Designing a minibinder for a Streptococcus hyointestinalis TipAS protein

The starting design is a 63-residue minibinder with four helices: KKKFKKFKKFFKALFPGKTDEELEEMLDDDAYEFIGYMYYHAFKHNPKYKGLYEFLKYLLNLN

Its target is the TipAS antibiotic-recognition domain-containing protein from Streptococcus hyointestinalis: MLSYTKEEVLAFQKEAKEKWGDTEAYQDFAKRTQEELPSAVDDLRLLFASFGRMQDLPADTEEVQAQVKALKDYISEHFYECTDDILKGLGELYVTDQRFTDFIDQSGGRGTANYVNKAIAIYVK

Here is the predicted structure of the unmutated complex.
Amino acid sequence: MLSYTKEEVLAFQKEAKEKWGDTEAYQDFAKRTQEELPSAVDDLRLLFASFGRMQDLPADTEEVQAQVKALKDYISEHFYECTDDILKGLGELYVTDQRFTDFIDQSGGRGTANYVNKAIAIYVK
Amino acid sequence: KKKFKKFKKFFKALFPGKTDEELEEMLDDDAYEFIGYMYYHAFKHNPKYKGLYEFLKYLLNLN
């Protein structure tokens, strides 16, 4: 069975809340998802659109590296603590999973996901 | 489209008062896939989120 009833979902949430509900991570996740998710997705699309407009610049330029920092800071503020290691992994996922590549390239144009990964790889050196 | 069912169930568990139609109006399928895997990546690789990772694995039946 691929679906859960409302009662089953509520029971899972209650168990998770009892075991981990006092952690900052759980509280931040639940709050951000319930309150901010659509606007956070829109802001990510705008950030990727900005990378798309920068593609003619070398990825190591000051403006592009500042945009990588803006992406990292946005994720940390609105999603979860985004370390350099997490950011590096995200950049690699953007080019290895076509669903991520397509999402990003829809926002910034052809080649944007590859460009973002290159810029991230420079940033986290 | 069957792949999206895993992350949609994860997000549906976080919004117990929303119908499937309301969830689909909130974000498109591509956005749910992008955000769902972004969280999965963070939960899997950061011990701070271990509880949420175990919850996600259980809910999604991932091993």

Residues below are the binder's unless marked as the target's. Helix 3 lies along a largely hydrophobic surface, with Phe34 against target Phe48, Tyr94 and Phe100, and Met38 against target Phe79 and Tyr80. Helix 1 covers target Phe29 and Thr33, while helix 4 meets target Phe12 and Trp20. All structures and outcomes here are computed predictions, not measurements. Each candidate is made from, and compared with, the best design so far, called the parent.

1. Q: What does Y37R/L52I do? A: It is predicted to be neutral, so the parent stays. Arg37 keeps the tyrosine's contact with target Phe100 and adds a salt bridge to target Asp97. However, it sits near the like charge of target Arg99, whose bridge to binder Glu33 disappears, and Ile52 loses leucine's contact with target Phe29. Gains and losses may cancel.

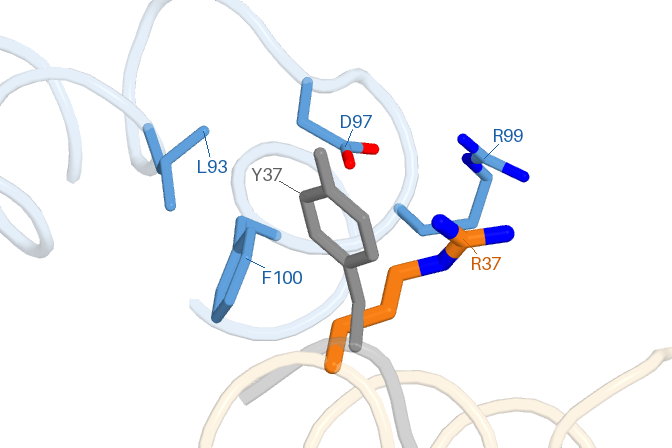
Y37R near target Asp97, Arg99 and Phe100, with the old side chain gray, the new one orange and target residues blue. Throughout, dashed lines are the polar contacts of just the one model drawn; the text counts only contacts that most of the models share.

2. Q: How does F15E/D30E/Y39R fare? A: Predicted affinity decreases sharply, and the binder cannot be placed reliably. In the parent, Phe15 rests on target Thr33 and Gln34, and Tyr39 on target Phe29, Phe79 and Tyr80. Charges probably suit these packed sites poorly, though no single mutation can be blamed.

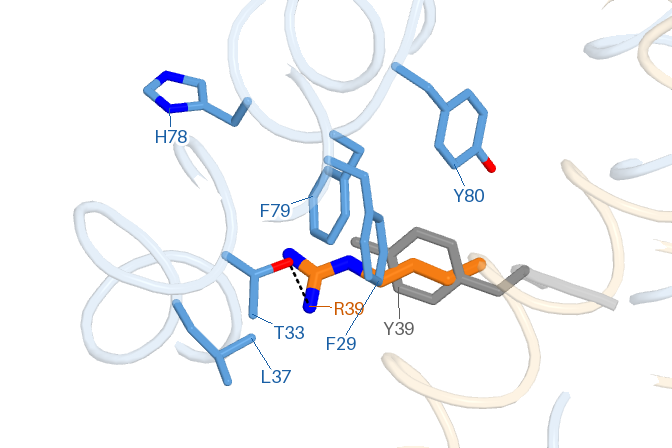
Y39R beside target Phe29, Phe79 and Tyr80.

3. Q: What about K9A/L59V? A: Predicted affinity increases, and this becomes the parent. Lys9 had no stable partner, whereas Ala9 touches target Tyr4. Val59 still meets target Phe12 and adds a backbone hydrogen bond to target Tyr4, as does binder Phe4. Together, the smaller side chains may let the target's N-terminal segment settle against the binder.

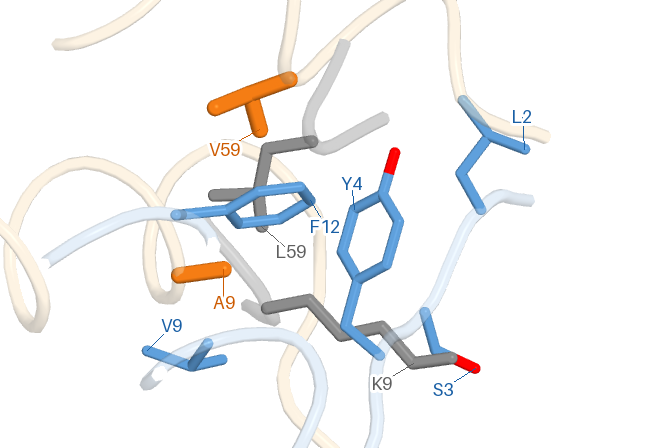
K9A/L59V with target Tyr4, Val9 and Phe12.

4. Q: What follows from L52I/N63D? A: The pair is predicted to be damaging. Ile52 keeps leucine's partners and adds target Ala25, while position 63 has no lasting contact either way. The binder shifts, however, and Phe4 loses its backbone pairing with target Tyr4, which may outweigh a new salt bridge from Lys5 to target Glu8.

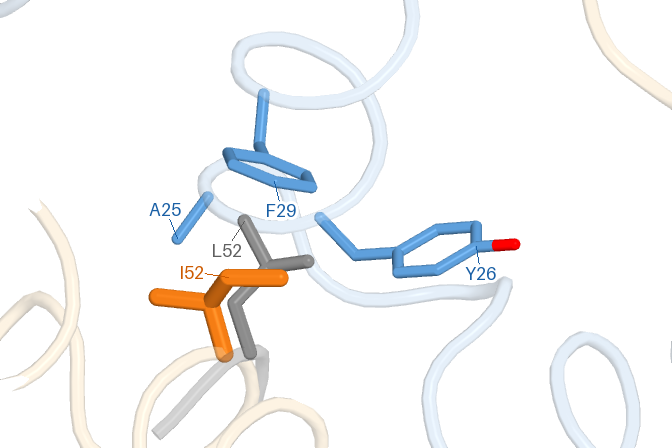
L52I beside target Ala25, Tyr26 and Phe29.

5. Q: How does K2Q/L27M/F55V compare? A: It is predicted to be deleterious. Phe55 spanned target Phe12, Ala16 and Trp20, and the shorter valine misses the first of these. Gln2 finds no regular partner, and nearby Lys3 and Phe4 lose packing. Met27 adds target Pro38, apparently too little to compensate.

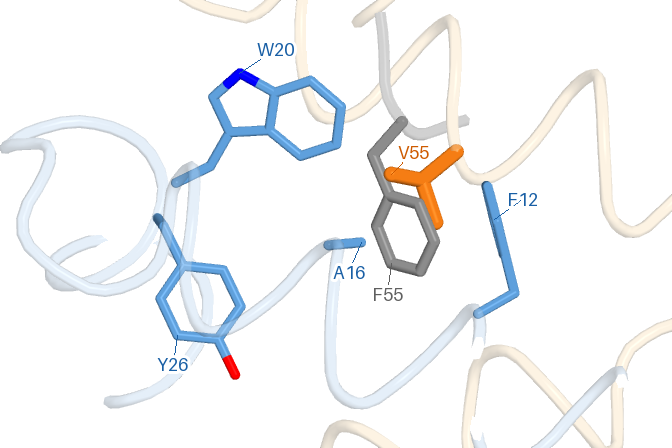
F55V with target Phe12, Ala16 and Trp20.

6. Q: What is the effect of D20R/L52V? A: It is predicted to be severely damaging, leaving no dependable model of the complex. Asp20 formed a salt bridge with target Lys6, which arginine would tend to repel. Leu52 lay against target Tyr26 and Phe29, where valine offers less reach. Either change could contribute.

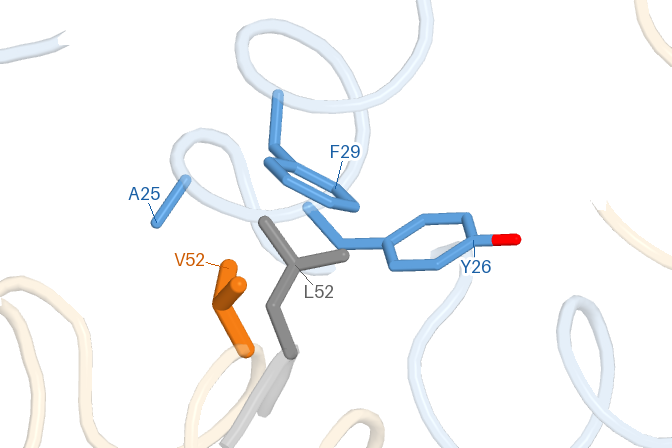
L52V near target Tyr26 and Phe29.

7. Q: What happens with H41Y/F55P? A: Predicted affinity decreases. Tyr41 retains histidine's packing but loses its hydrogen bond to the backbone of target Ile86. Pro55 gives up the ring's contacts with target Phe12, Ala16 and Trp20, and, lacking a backbone amide hydrogen, may also disturb helix 4.

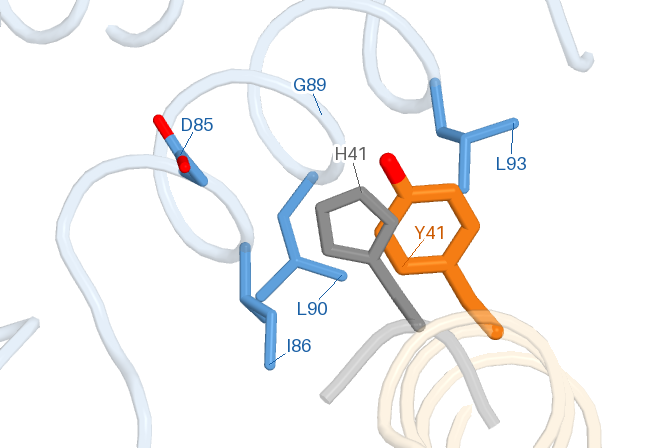
H41Y among target Ile86, Gly89, Leu90 and Leu93.

8. Q: What does A13I/M26W/Y39I do? A: It is predicted to be beneficial and is carried forward. Trp26 extends methionine's contacts with target Gln34 and Pro38 to target Thr33 and Leu37. Ile13 brings more bulk to target Phe12 and Gln13, while Ile39 keeps only target Phe29 of tyrosine's partners. Broader nonpolar packing elsewhere may offset that loss, but the credit belongs to the set.

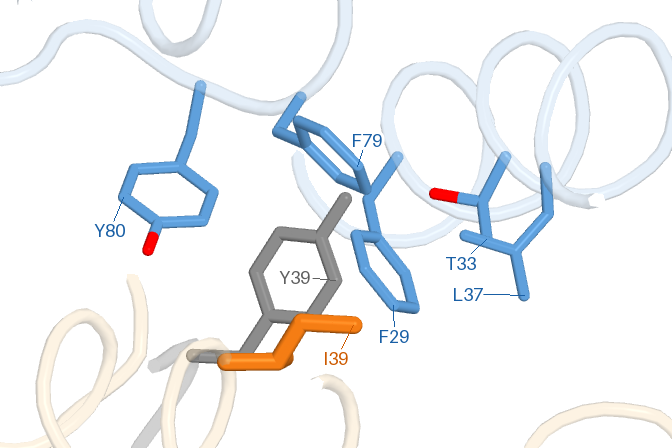
Y39I with target Phe29, Thr33, Phe79 and Tyr80.

9. Q: How does K6A/F34Y fare? A: Predicted affinity decreases greatly. Position 6 only grazes the target before and after. Tyr34 gains a hydrogen bond to target Tyr94 and trades target Ile104 for target Leu44. Burying a hydroxyl in this hydrophobic pocket may cost more than the bond returns.

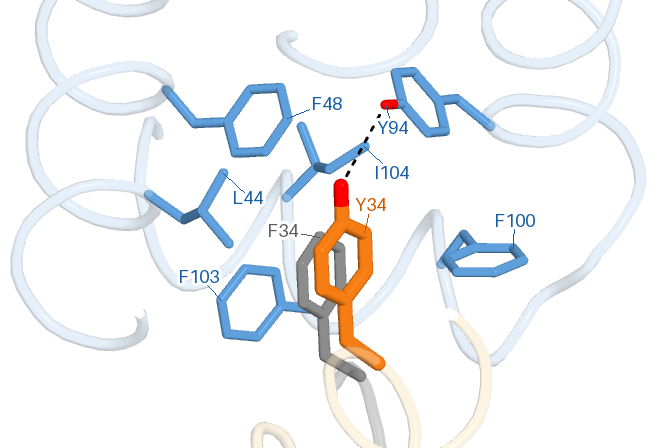
F34Y among target Phe48, Tyr94, Phe100 and Phe103.

10. Q: What about Y37R/A42G/L52I? A: It is predicted to be advantageous and becomes the parent. Arg37 lies along target Arg99 and Phe100, giving up target Leu93. Gly42 largely releases target Tyr80, Ile52 keeps target Trp20, and His41 gains a hydrogen bond to the backbone of target Ile86. Glycine may let helix 3 seat differently, but candidate 1 had another parent and so does not isolate its effect.

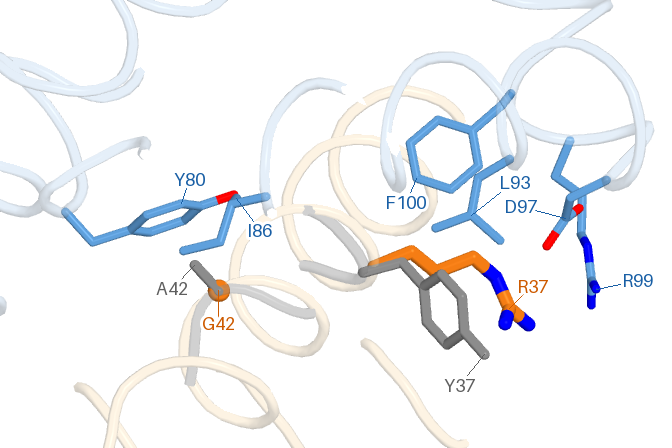
Y37R/A42G with target Tyr80, Ile86, Arg99 and Phe100.

11. Q: What follows from E33D/F55D? A: The pair is predicted to be strongly deleterious. Asp33 preserves the salt bridge to target Arg99. Asp55 bridges to target Lys19 and hydrogen-bonds to target Trp20, but abandons phenylalanine's broad packing, and Phe4 loses its pairing with target Tyr4. Polar bonds seem a poor substitute for the ring.

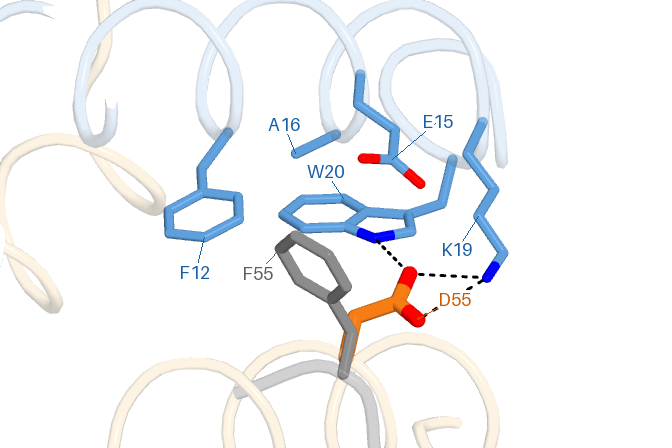
F55D near target Phe12, Lys19 and Trp20.

12. Q: How does K6R/L14K/I52L compare? A: Predicted affinity decreases steeply. Lys14 loses leucine's backbone hydrogen bond to target Tyr26 and brings a charge beside target Phe29, which binder Phe15 no longer touches. Position 52 moves from target Trp20 to target Tyr26, and position 6 from target Met1 to target Tyr4. Disrupted packing on this aromatic patch is a plausible cause.

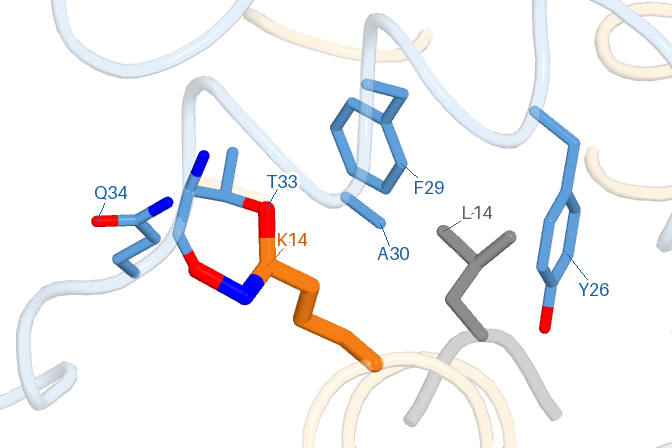
L14K beside target Tyr26, Phe29 and Thr33.

13. Q: What happens with K3E/K18V/A31E? A: It is predicted to be tolerated, leaving the parent in place. Glu3 touches target Thr5 as lysine did, and Val18 rests more fully on target Gln34. Glu31 gains a salt bridge to target Arg45 while Asp30 loses its own, so one acid may simply replace another.

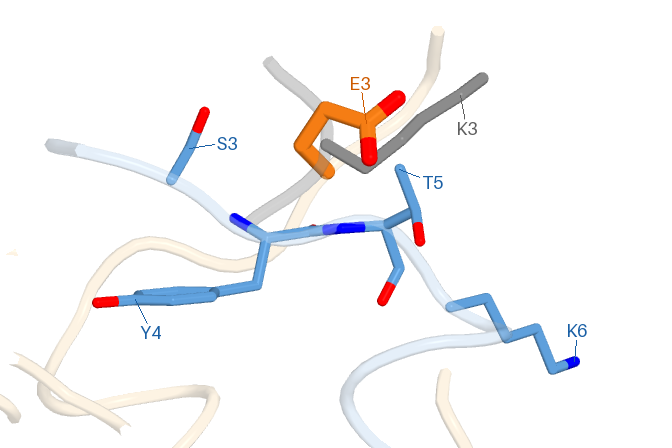
K3E with target Tyr4, Thr5 and Lys6.

14. Q: What is the effect of L27V/H41F? A: It is predicted to be damaging. Leu27 covered target Leu37, Pro38 and Val41, whereas valine only brushes the last. Phe41 occupies histidine's site but cannot hydrogen-bond through its ring to the backbone of target Ile86. Both losses may matter.

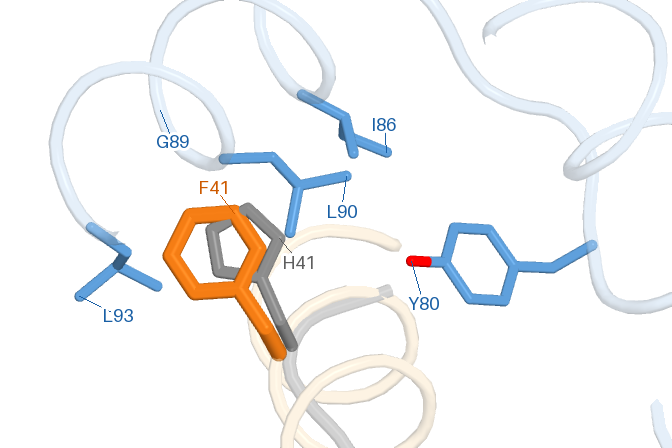
H41F among target Ile86, Leu90 and Leu93.

15. Q: What does A31E/M38L do? A: Predicted affinity is essentially unchanged, and the parent stays. Glu31 again pairs with target Arg45. Leu38 keeps methionine's contacts with target Phe79 and Leu90 and its backbone bond to target Tyr80, but misses target Ile75. A similar nonpolar side chain appears acceptable, at least alongside Glu31.

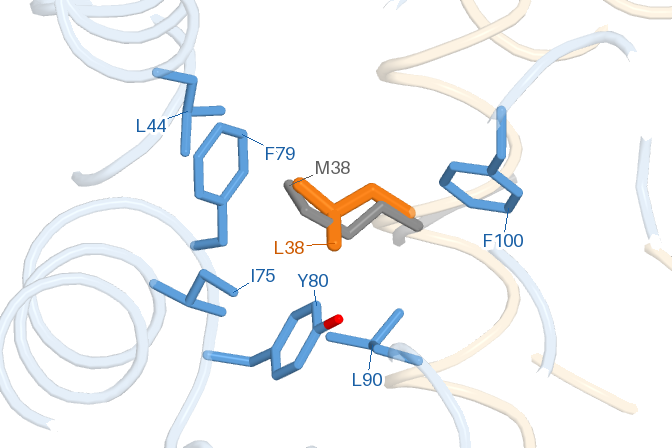
M38L with target Ile75, Phe79, Tyr80 and Leu90.

16. Q: How does F15Y/I52V/L60F fare? A: It is predicted to be highly deleterious. Tyr15 adds a hydrogen bond to target Thr33, and Val52 still meets target Trp20. Phe60 loses a backbone bond to target Tyr4, but Val59 gains one. Some contacts lapse elsewhere, including Asp30's bridge to target Arg45, yet these changes do not clearly explain so large a drop.

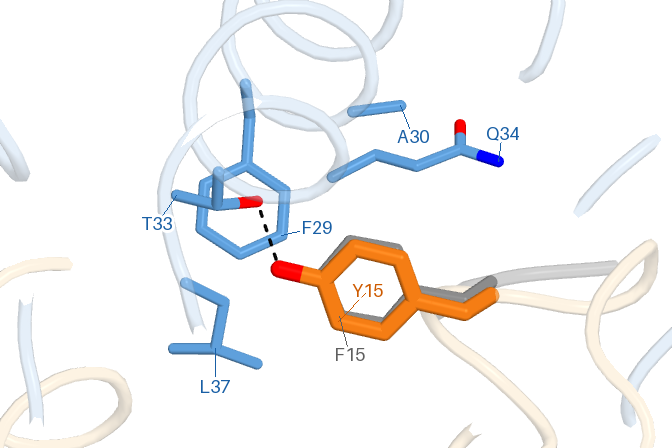
F15Y beside target Phe29, Thr33, Gln34 and Leu37.

17. Q: What about K12R/A31E? A: It is predicted to be neutral and is not kept. Arg12 reproduces lysine's contact with target Val9 and its backbone bond to target Gln13. Glu31 takes over target Arg45 from binder Asp30, apparently an even exchange.

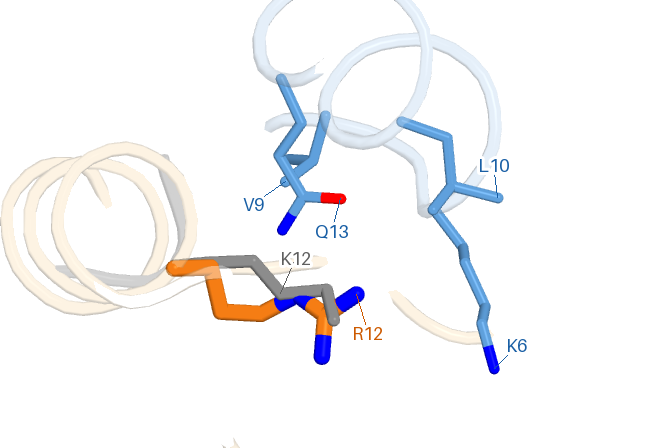
K12R near target Val9 and Gln13.

18. Q: What follows from L27I/F43V? A: Predicted affinity decreases sharply. Ile27 keeps leucine's partners, but Val43 falls short of target Phe29, on which Phe43 rested. Phe15 also loses that ring, and Leu14 its backbone bond to target Tyr26, suggesting that the aromatic cluster loosens.

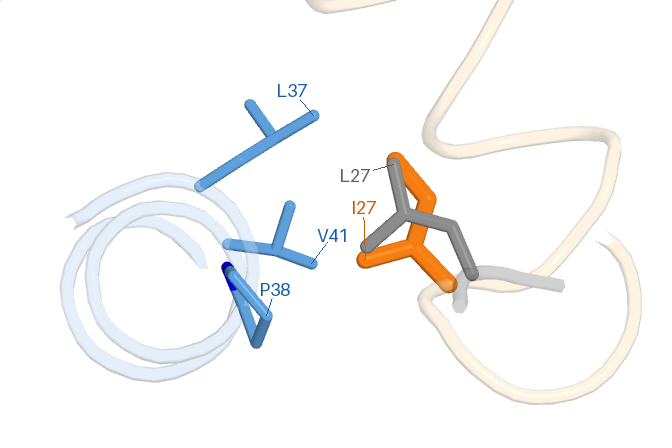
L27I with target Leu37, Pro38 and Val41.

The best design is candidate 10, which carries K9A/A13I/M26W/Y37R/Y39I/A42G/L52I/L59V. Its interface is confidently modelled, and its predicted affinity is far above that of the start.

Final sequence: KKKFKKFKAFFKILFPGKTDEELEEWLDDDAYEFIGRMIYHGFKHNPKYKGIYEFLKYVLNLN

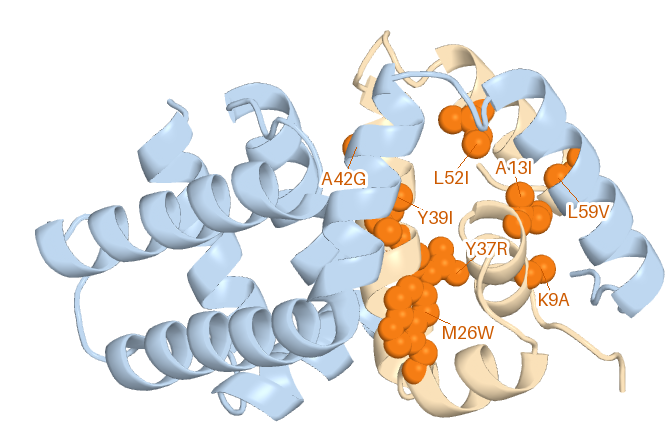
The final complex, with the target pale blue, the binder pale orange and side chains that differ from the start as orange spheres.

The predictions favor a broad, mostly nonpolar interface, although mutations always come in groups, so individual preferences are inferred. On helix 3, they favor phenylalanine at 34 for the pocket around target Phe48 and Phe100, methionine or leucine at 38, and histidine at 41 to bond with the backbone of target Ile86. Target Phe29 is best surrounded by hydrophobic Leu14, Phe15, Ile39 and Phe43, while Trp26 and Leu27 cover target Leu37 and Pro38. On helix 4, Ile52 meets target Trp20, and a large ring at 55 reaches both that residue and target Phe12. The compact pair Ala9 and Val59 accompanies backbone pairing with target Tyr4.

Charges fit at the margins, where Asp20, Asp30 and Glu33 meet target Lys6, Arg45 and Arg99, though another acid at 31 brings no evident gain. The predictions disfavor designs that put charges at 14, 15, 39 or 55, reverse the charge at 20, add a hydroxyl at 34, replace His41 with a larger ring, or shrink 27, 43, 52 or 55 to valine.